The target was the sensory transduction regulator from Actinomycetes.

Target sequence: MTDLARLSAILDGLGVAWEPGAREGETVVTLPGEHKLRTVVSLHVGARALELRAFVIRNPDERHEDFYRFLLRRALRLPGLGYAVDAAGDVYVTARVPLGGLDEQTVDELLGGVLAACDEPFDDLLRIGFWTSIRREWAWRVSRGEPTTNLEAFRSELEAEDGAG

Starting minibinder sequence: DSLERMVERLRLYLLLRGNDLNLDRFVENSVNDEDEDLAELARLFKEDPEFREAVRRADEERRR

The two are predicted to dock like this:
């Protein structure tokens, strides 16, 4: 059994949906979250390691220093995982895990850690890097009497800013 | 609404929904979304070349 076939069998045993990726040896998994509703994870079987890459969030509109400092500080608590920024400024979680010893427990823990790394900070990342856009959408919906449910995570803060201004 | 404002709104929806890197797939999945504003923007993206180009152009500019 190839390492790729073994990974597929592990994912099937966990009940995790997957599809082949664009690259040879790549498997793609989409994980649901509470704050970041879809986390797309690339799992690439290399020669000696499973290489993981998961998209977190696009290049922020503003406050890049605060945004990336937040990620760097959070990275201290990520066992075996790291945040990375690509040439476009987009944020990923990355890991390299030895192929030996992969089993359902190991892969389940890896995917859980990746999901937590992407999902848990998501609202904070939006608040730091995209607040101007969020405020503008809030003001527009309020002025039109439209539902604001897509911004519920930020309601208290947005309402406080309306009252101050 | 102005073209610029509609582009900003669709891009914010992309972001809030977990930012699918594949814009065309996001749009296709959104044409029947329960949020009627998103669904209307998704349908407009498919039907209006000017709006579609403006969205793609904004996405390219941010990735520089």

All structures and outcomes described here were computed, and none was measured in an experiment.

## Variant 1: positions 5 and 35

Swapping binder arginine 5 to glutamate and aspartate 35 to glutamine lowered predicted affinity. In the parent, Arg5 on helix 1 lay against target Arg136 and Trp140 and formed a salt bridge with Glu137, while the binder's loop residue Asp35 paired with target Arg141. Glu5 only grazed Trp140, and neutral Gln35 found no steady partner. Either lost charge pair could have contributed, and the starting design remained the parent.

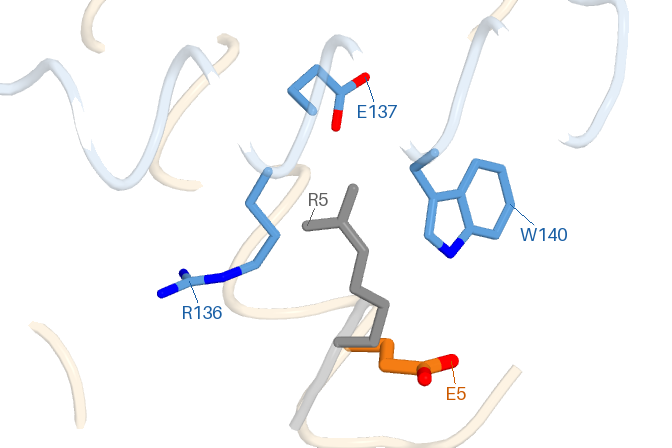
Arginine 5 (gray) to glutamate (orange), with target Arg136, Glu137 and Trp140 in blue. The close-ups each come from a single predicted structure, whose polar contacts are dashed; the description keeps to bonds found in a majority of the models.

## Variant 2: positions 16 and 62

With leucine 16 changed to histidine and arginine 62 to asparagine, the binder came out far behind in the prediction. Leu16 on helix 1 had rested against target Asn150 and Leu151, and Arg62 on helix 4 had sat near the like-charged target Arg58. The variant could not be placed reliably on the target. A polar ring may have suited the leucine's site poorly, but the swaps were not separated.

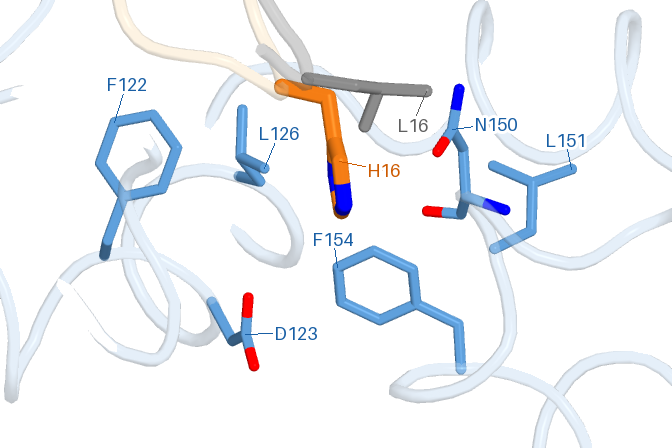
Leucine 16 to histidine, with target Phe122, Leu126, Asn150, Leu151 and Phe154.

## Variant 3: positions 9 and 17

The binder carrying arginine 9 to glutamate and arginine 17 to tyrosine underperformed in silico. On helix 1, Glu9 gave up the arginine's salt bridges to target Glu137 and Glu146, pairing instead with Arg141 while sitting near the negative Glu137. In the following loop, Tyr17 settled against target Leu37 and Asn150, where arginine had made little contact. Binder Gly18 also lost its backbone hydrogen bond to target Lys36, so several changes could have been responsible.

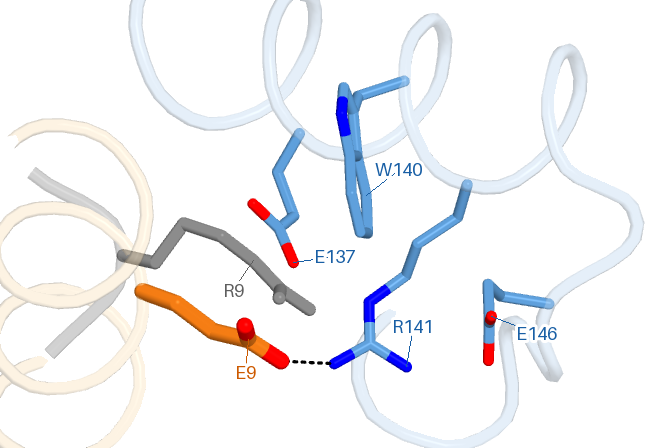
Arginine 9 to glutamate, with target Glu137, Trp140, Arg141 and Glu146.

## Variant 4: positions 16 and 37

Changing binder leucine 16 to glycine and aspartate 37 to glutamate was predicted to impair binding. No dependable bound structure emerged. Glycine removed the side chain that had met target Asn150 and Leu151, and it tends to loosen helices. That seemed the likelier cause, since the helix 3 swap kept the charge with which Asp37 had engaged target Arg141, though neither was tested alone.

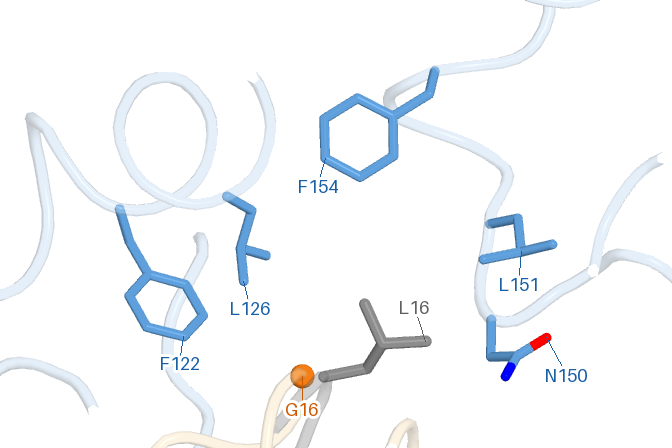
Leucine 16 to glycine, with target Phe122, Leu126, Asn150, Leu151 and Phe154.

## Variant 5: positions 11 and 21

Binder arginine 11 to tyrosine, together with leucine 21 to glycine, gave much higher predicted affinity. Arg11 on helix 1 had made a backbone hydrogen bond with target Arg58 but put like charges close together, whereas neutral Tyr11 hydrogen-bonded to target Asp61. In the loop, Gly21 traded the leucine's contact with target Phe55 for a backbone hydrogen bond to Arg58.

The binder shifted, bringing its Leu14 against target Arg58 and its Asp59 into a salt bridge with the same residue. Better accommodation of that arginine plausibly explained the gain. Both swaps were carried forward in the new parent.

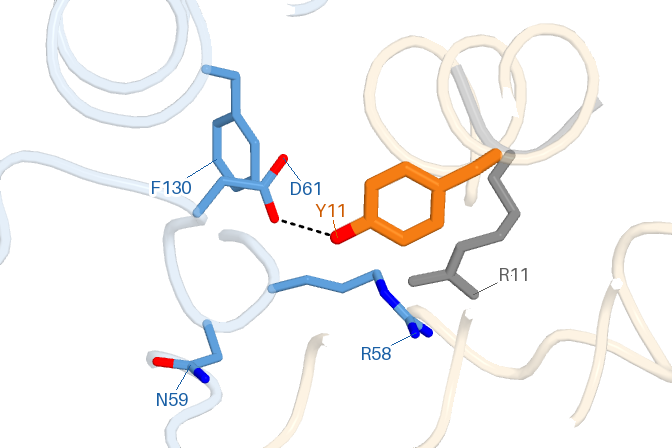
Arginine 11 to tyrosine, with target Arg58, Asn59, Asp61 and Phe130.

## Variant 6: positions 18 and 62

Swapping glycine 18 to glutamine and arginine 62 to histidine left the binder behind its parent in the prediction. Loop position 18 stayed marginal, brushing target Arg38 instead of Lys36 and Phe55. His62 leaned on target Asn59 and, like the arginine, hydrogen-bonded with it. The binder moved, however, separating its Leu14 from target Arg58 and breaking salt bridges to target Arg144 and Glu146, which may have outweighed the new contacts.

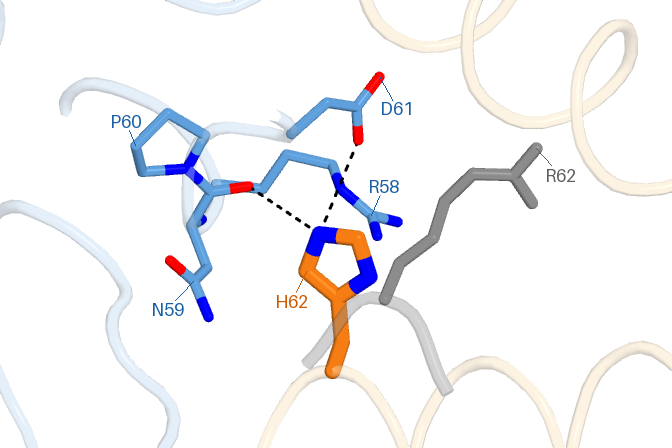
Arginine 62 to histidine, with target Arg58, Asn59, Pro60 and Asp61.

## Variant 7: position 9

On its own, binder arginine 9 to glutamate left predicted affinity about the same. Salt bridges to target Glu137 and Glu146 disappeared, and Glu9 only skimmed target Arg141. The arginine had also been close to that positive residue, so relief of repulsion may have offset the lost attraction. The swap was not kept.

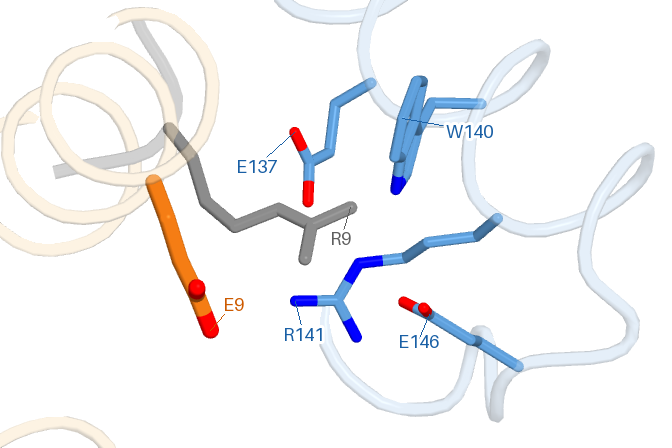
Arginine 9 to glutamate, with target Glu137, Trp140, Arg141 and Glu146.

## Variant 8: position 12

Changing leucine 12 to methionine on binder helix 1 lowered predicted affinity. Leu12 had nestled against target Ile134 and Glu137, and the longer methionine also reached Ser133. Yet salt bridges from binder Glu8 to target Arg136 and from binder Arg9 to target Glu137 were lost, as was binder Leu14's contact with target Arg58. Compact, branched leucine may have seated the helix better.

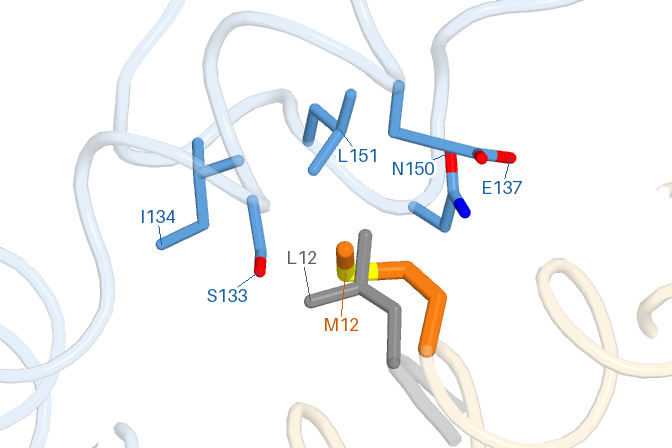
Leucine 12 to methionine, with target Ser133, Ile134, Glu137, Asn150 and Leu151.

## Variant 9: positions 9 and 16

The binder with arginine 9 to asparagine and leucine 16 to lysine underperformed badly in silico. Its placement was too uncertain to read new contacts. The swaps removed the charge that had paired with target Glu137 and Glu146 and introduced one where Leu16 had met target Leu126 and Asn150. Since variant 7 tolerated losing Arg9, lysine in a largely nonpolar site was the stronger suspect.

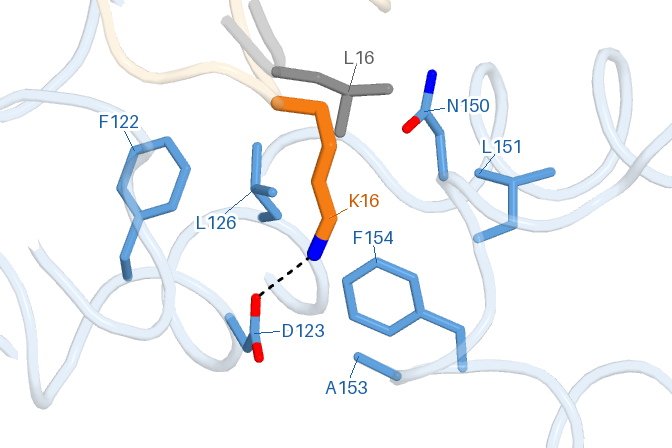
Leucine 16 to lysine, with target Phe122, Leu126, Asn150, Leu151 and Phe154.

## Variant 10: position 20

Aspartate 20 to isoleucine, in the binder loop after helix 1, was predicted to impair binding severely. Asp20 had only grazed target Phe55, whereas Ile20 made nonpolar contact with target Val40. Meanwhile, target Arg58 lost its contact with binder Leu14 and its backbone hydrogen bond with binder Gly21. A β-branched residue may have reshaped the loop, although the contacts did not fully explain so large a drop.

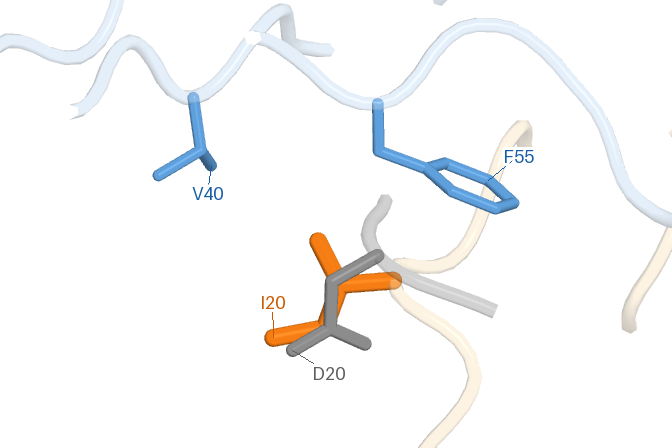
Aspartate 20 to isoleucine, with target Val40 and Phe55.

## Variant 11: positions 11 and 59

After binder tyrosine 11 was changed to phenylalanine and aspartate 59 to methionine, predicted affinity was much lower. Lacking the hydroxyl, Phe11 lost the hydrogen bond to target Asp61, and uncharged Met59 on helix 4 lost the salt bridge to target Arg58. Neither held a steady target contact, and the binder shifted, drawing its Leu14 and Leu15 off Arg58. The cost could not be divided between the swaps.

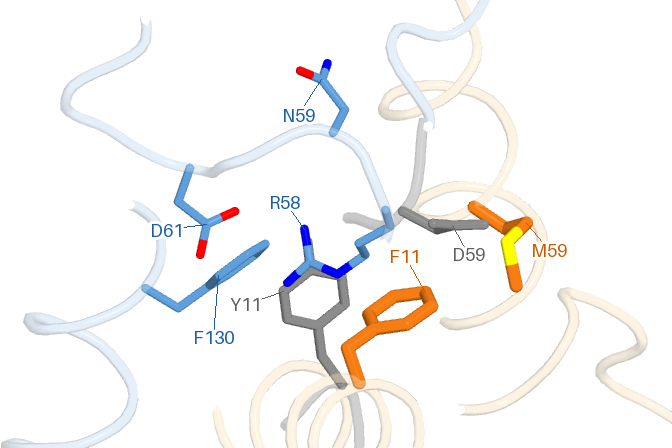
Tyrosine 11 to phenylalanine and aspartate 59 to methionine, with target Arg58, Asn59, Asp61 and Phe130.

## Variant 12: positions 5 and 62

Trimming arginine 5 to glycine and arginine 62 to alanine put the binder far behind in the prediction. Gly5 kept neither the salt bridge to target Glu137 nor the contact with Trp140. Ala62 only brushed target Arg58 and Asn59, without the earlier backbone hydrogen bond to Asn59. The binder moved and its Arg9 lost its salt bridges too, suggesting that one or both trimmed arginines had helped position it.

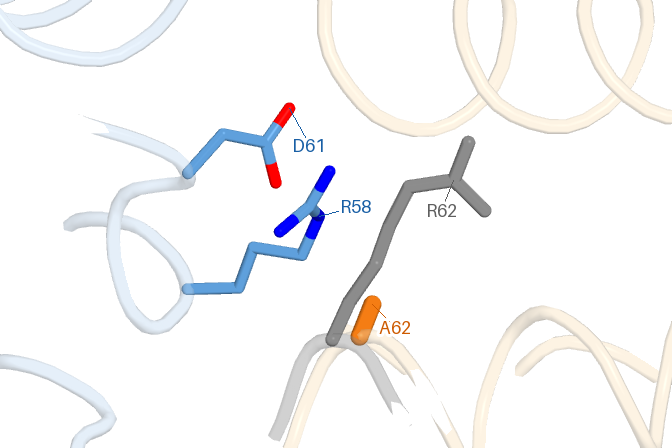
Arginine 62 to alanine, with target Arg58 and Asp61.

## Variant 13: positions 14 and 59

With leucine 14 to phenylalanine and aspartate 59 to phenylalanine, the binder outperformed its parent in silico. Phe14 on helix 1 kept the contact with target Arg58, while Phe59 replaced the salt bridge to that residue with a backbone hydrogen bond. Aromatic rings can interact favorably with arginine's flat, charged end, which may have helped. Hydrogen bonds also appeared from binder Asn19 to target Lys36 and from binder Arg62 to target Ser133, though binder Gly21 lost its bond to Arg58. This variant became the parent.

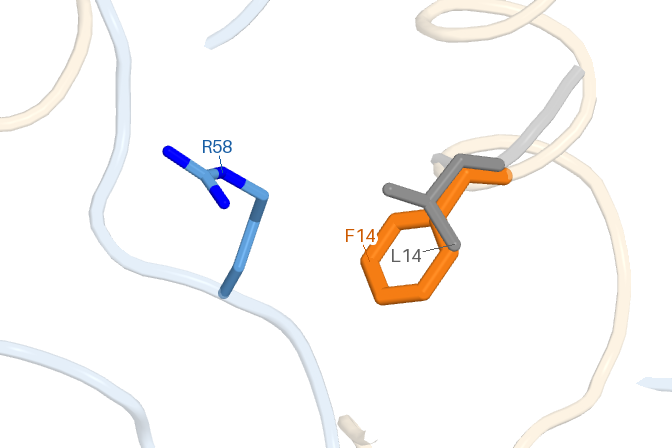
Leucine 14 to phenylalanine, with target Arg58.

## Variant 14: position 1

Aspartate 1 to methionine, at the binder's amino terminus, was predicted to improve binding. Asp1 had made only glancing contact with target Trp140 and Arg144, and Met1 merely brushed Trp140. The contacts did not explain the gain, but the swap was carried forward.

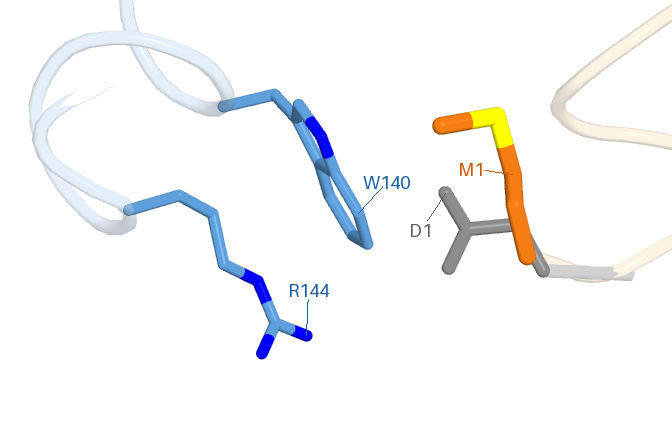
Aspartate 1 to methionine, with target Trp140 and Arg144.

## Variant 15: positions 11 and 29

Binder tyrosine 11 to phenylalanine, paired with asparagine 29 to glutamine, gave lower predicted affinity. Tyr11 had lain against target Arg58 and Asp61 and hydrogen-bonded to the latter, but Phe11 made no lasting contact. On helix 2, the longer Gln29 gained a hydrogen bond to target Arg38. Taken with variant 11, this suggested that the tyrosine hydroxyl mattered, although its removal was never isolated.

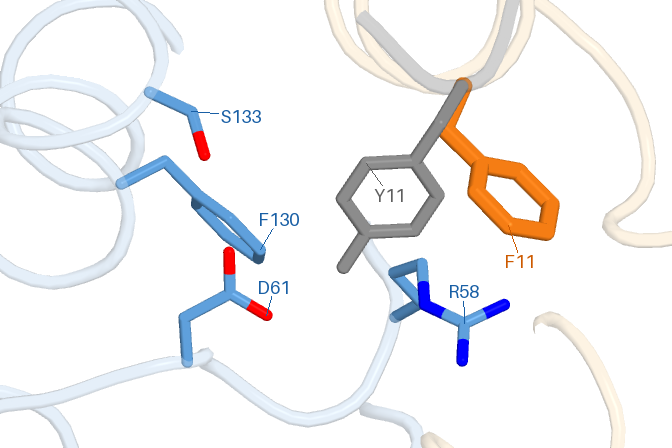
Tyrosine 11 to phenylalanine, with target Arg58, Asp61, Phe130 and Ser133.

## Variant 16: position 9

The binder with arginine 9 to tyrosine underperformed in silico. Tyr9 hydrogen-bonded to target Arg141 in place of the salt bridges to Glu137 and Glu146. Binder Leu12 also came away from target Ser133 and Ile134, and binder Asp37 lost its salt bridge to Arg141. Because glutamate had been tolerated here in an earlier parent, disruption by the bulky ring seemed a better explanation than lost charge alone.

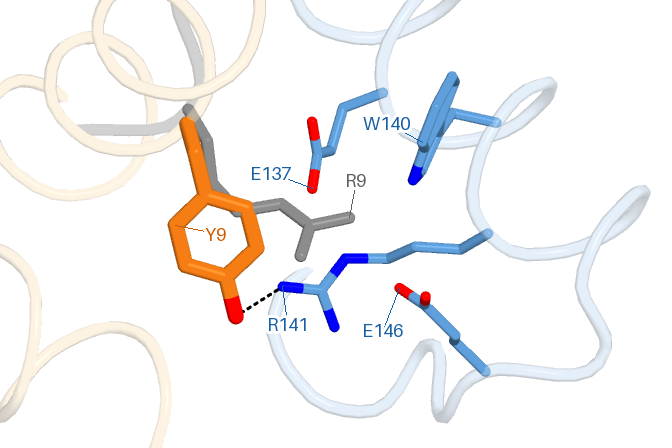
Arginine 9 to tyrosine, with target Glu137, Trp140, Arg141 and Glu146.

## Design and interface

Variant 14 was the best overall and came out far ahead of the start in the prediction, with a confidently modelled interface. It carried aspartate 1 to methionine, arginine 11 to tyrosine, leucine 14 to phenylalanine, leucine 21 to glycine and aspartate 59 to phenylalanine.

Final sequence: MSLERMVERLYLYFLLRGNDGNLDRFVENSVNDEDEDLAELARLFKEDPEFREAVRRAFEERRR

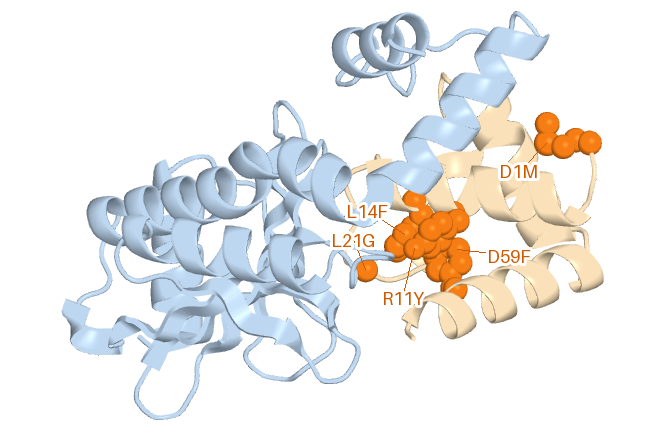
The final complex, with the target pale blue, the binder pale orange and side chains that differ from the start as orange spheres.

The predictions favored an interface built on binder helix 1, with nonpolar side chains at its center: Leu12 against target Ser133, Ile134 and Glu137, Leu15 against target Arg58 and Phe130, and Leu16 against target Asn150 and Leu151. Around target Arg58 and Asp61, they favored uncharged aromatics, including a hydrogen-bonding one at position 11. Binder Tyr11 arrived with Gly21, and Phe14 with Phe59, so the evidence supported them as pairs. Complementary charges completed the interface, with binder Arg5, Asp37, Arg62 and Arg63 meeting target Glu137, Arg141, Asp61 and Asp90, respectively. Position 9 tolerated either charge, and methionine was preferred to aspartate at position 1.

Single swaps argued against tyrosine at binder position 9, methionine at 12 and especially isoleucine at 20. Paired swaps argued, less directly, against replacing Arg5 or Arg62, removing the Tyr11 hydroxyl, or putting glycine or a polar or charged residue at 16. Overall, the predictions favored keeping helix 1 seated and target Arg58 well surrounded over gaining an isolated contact elsewhere.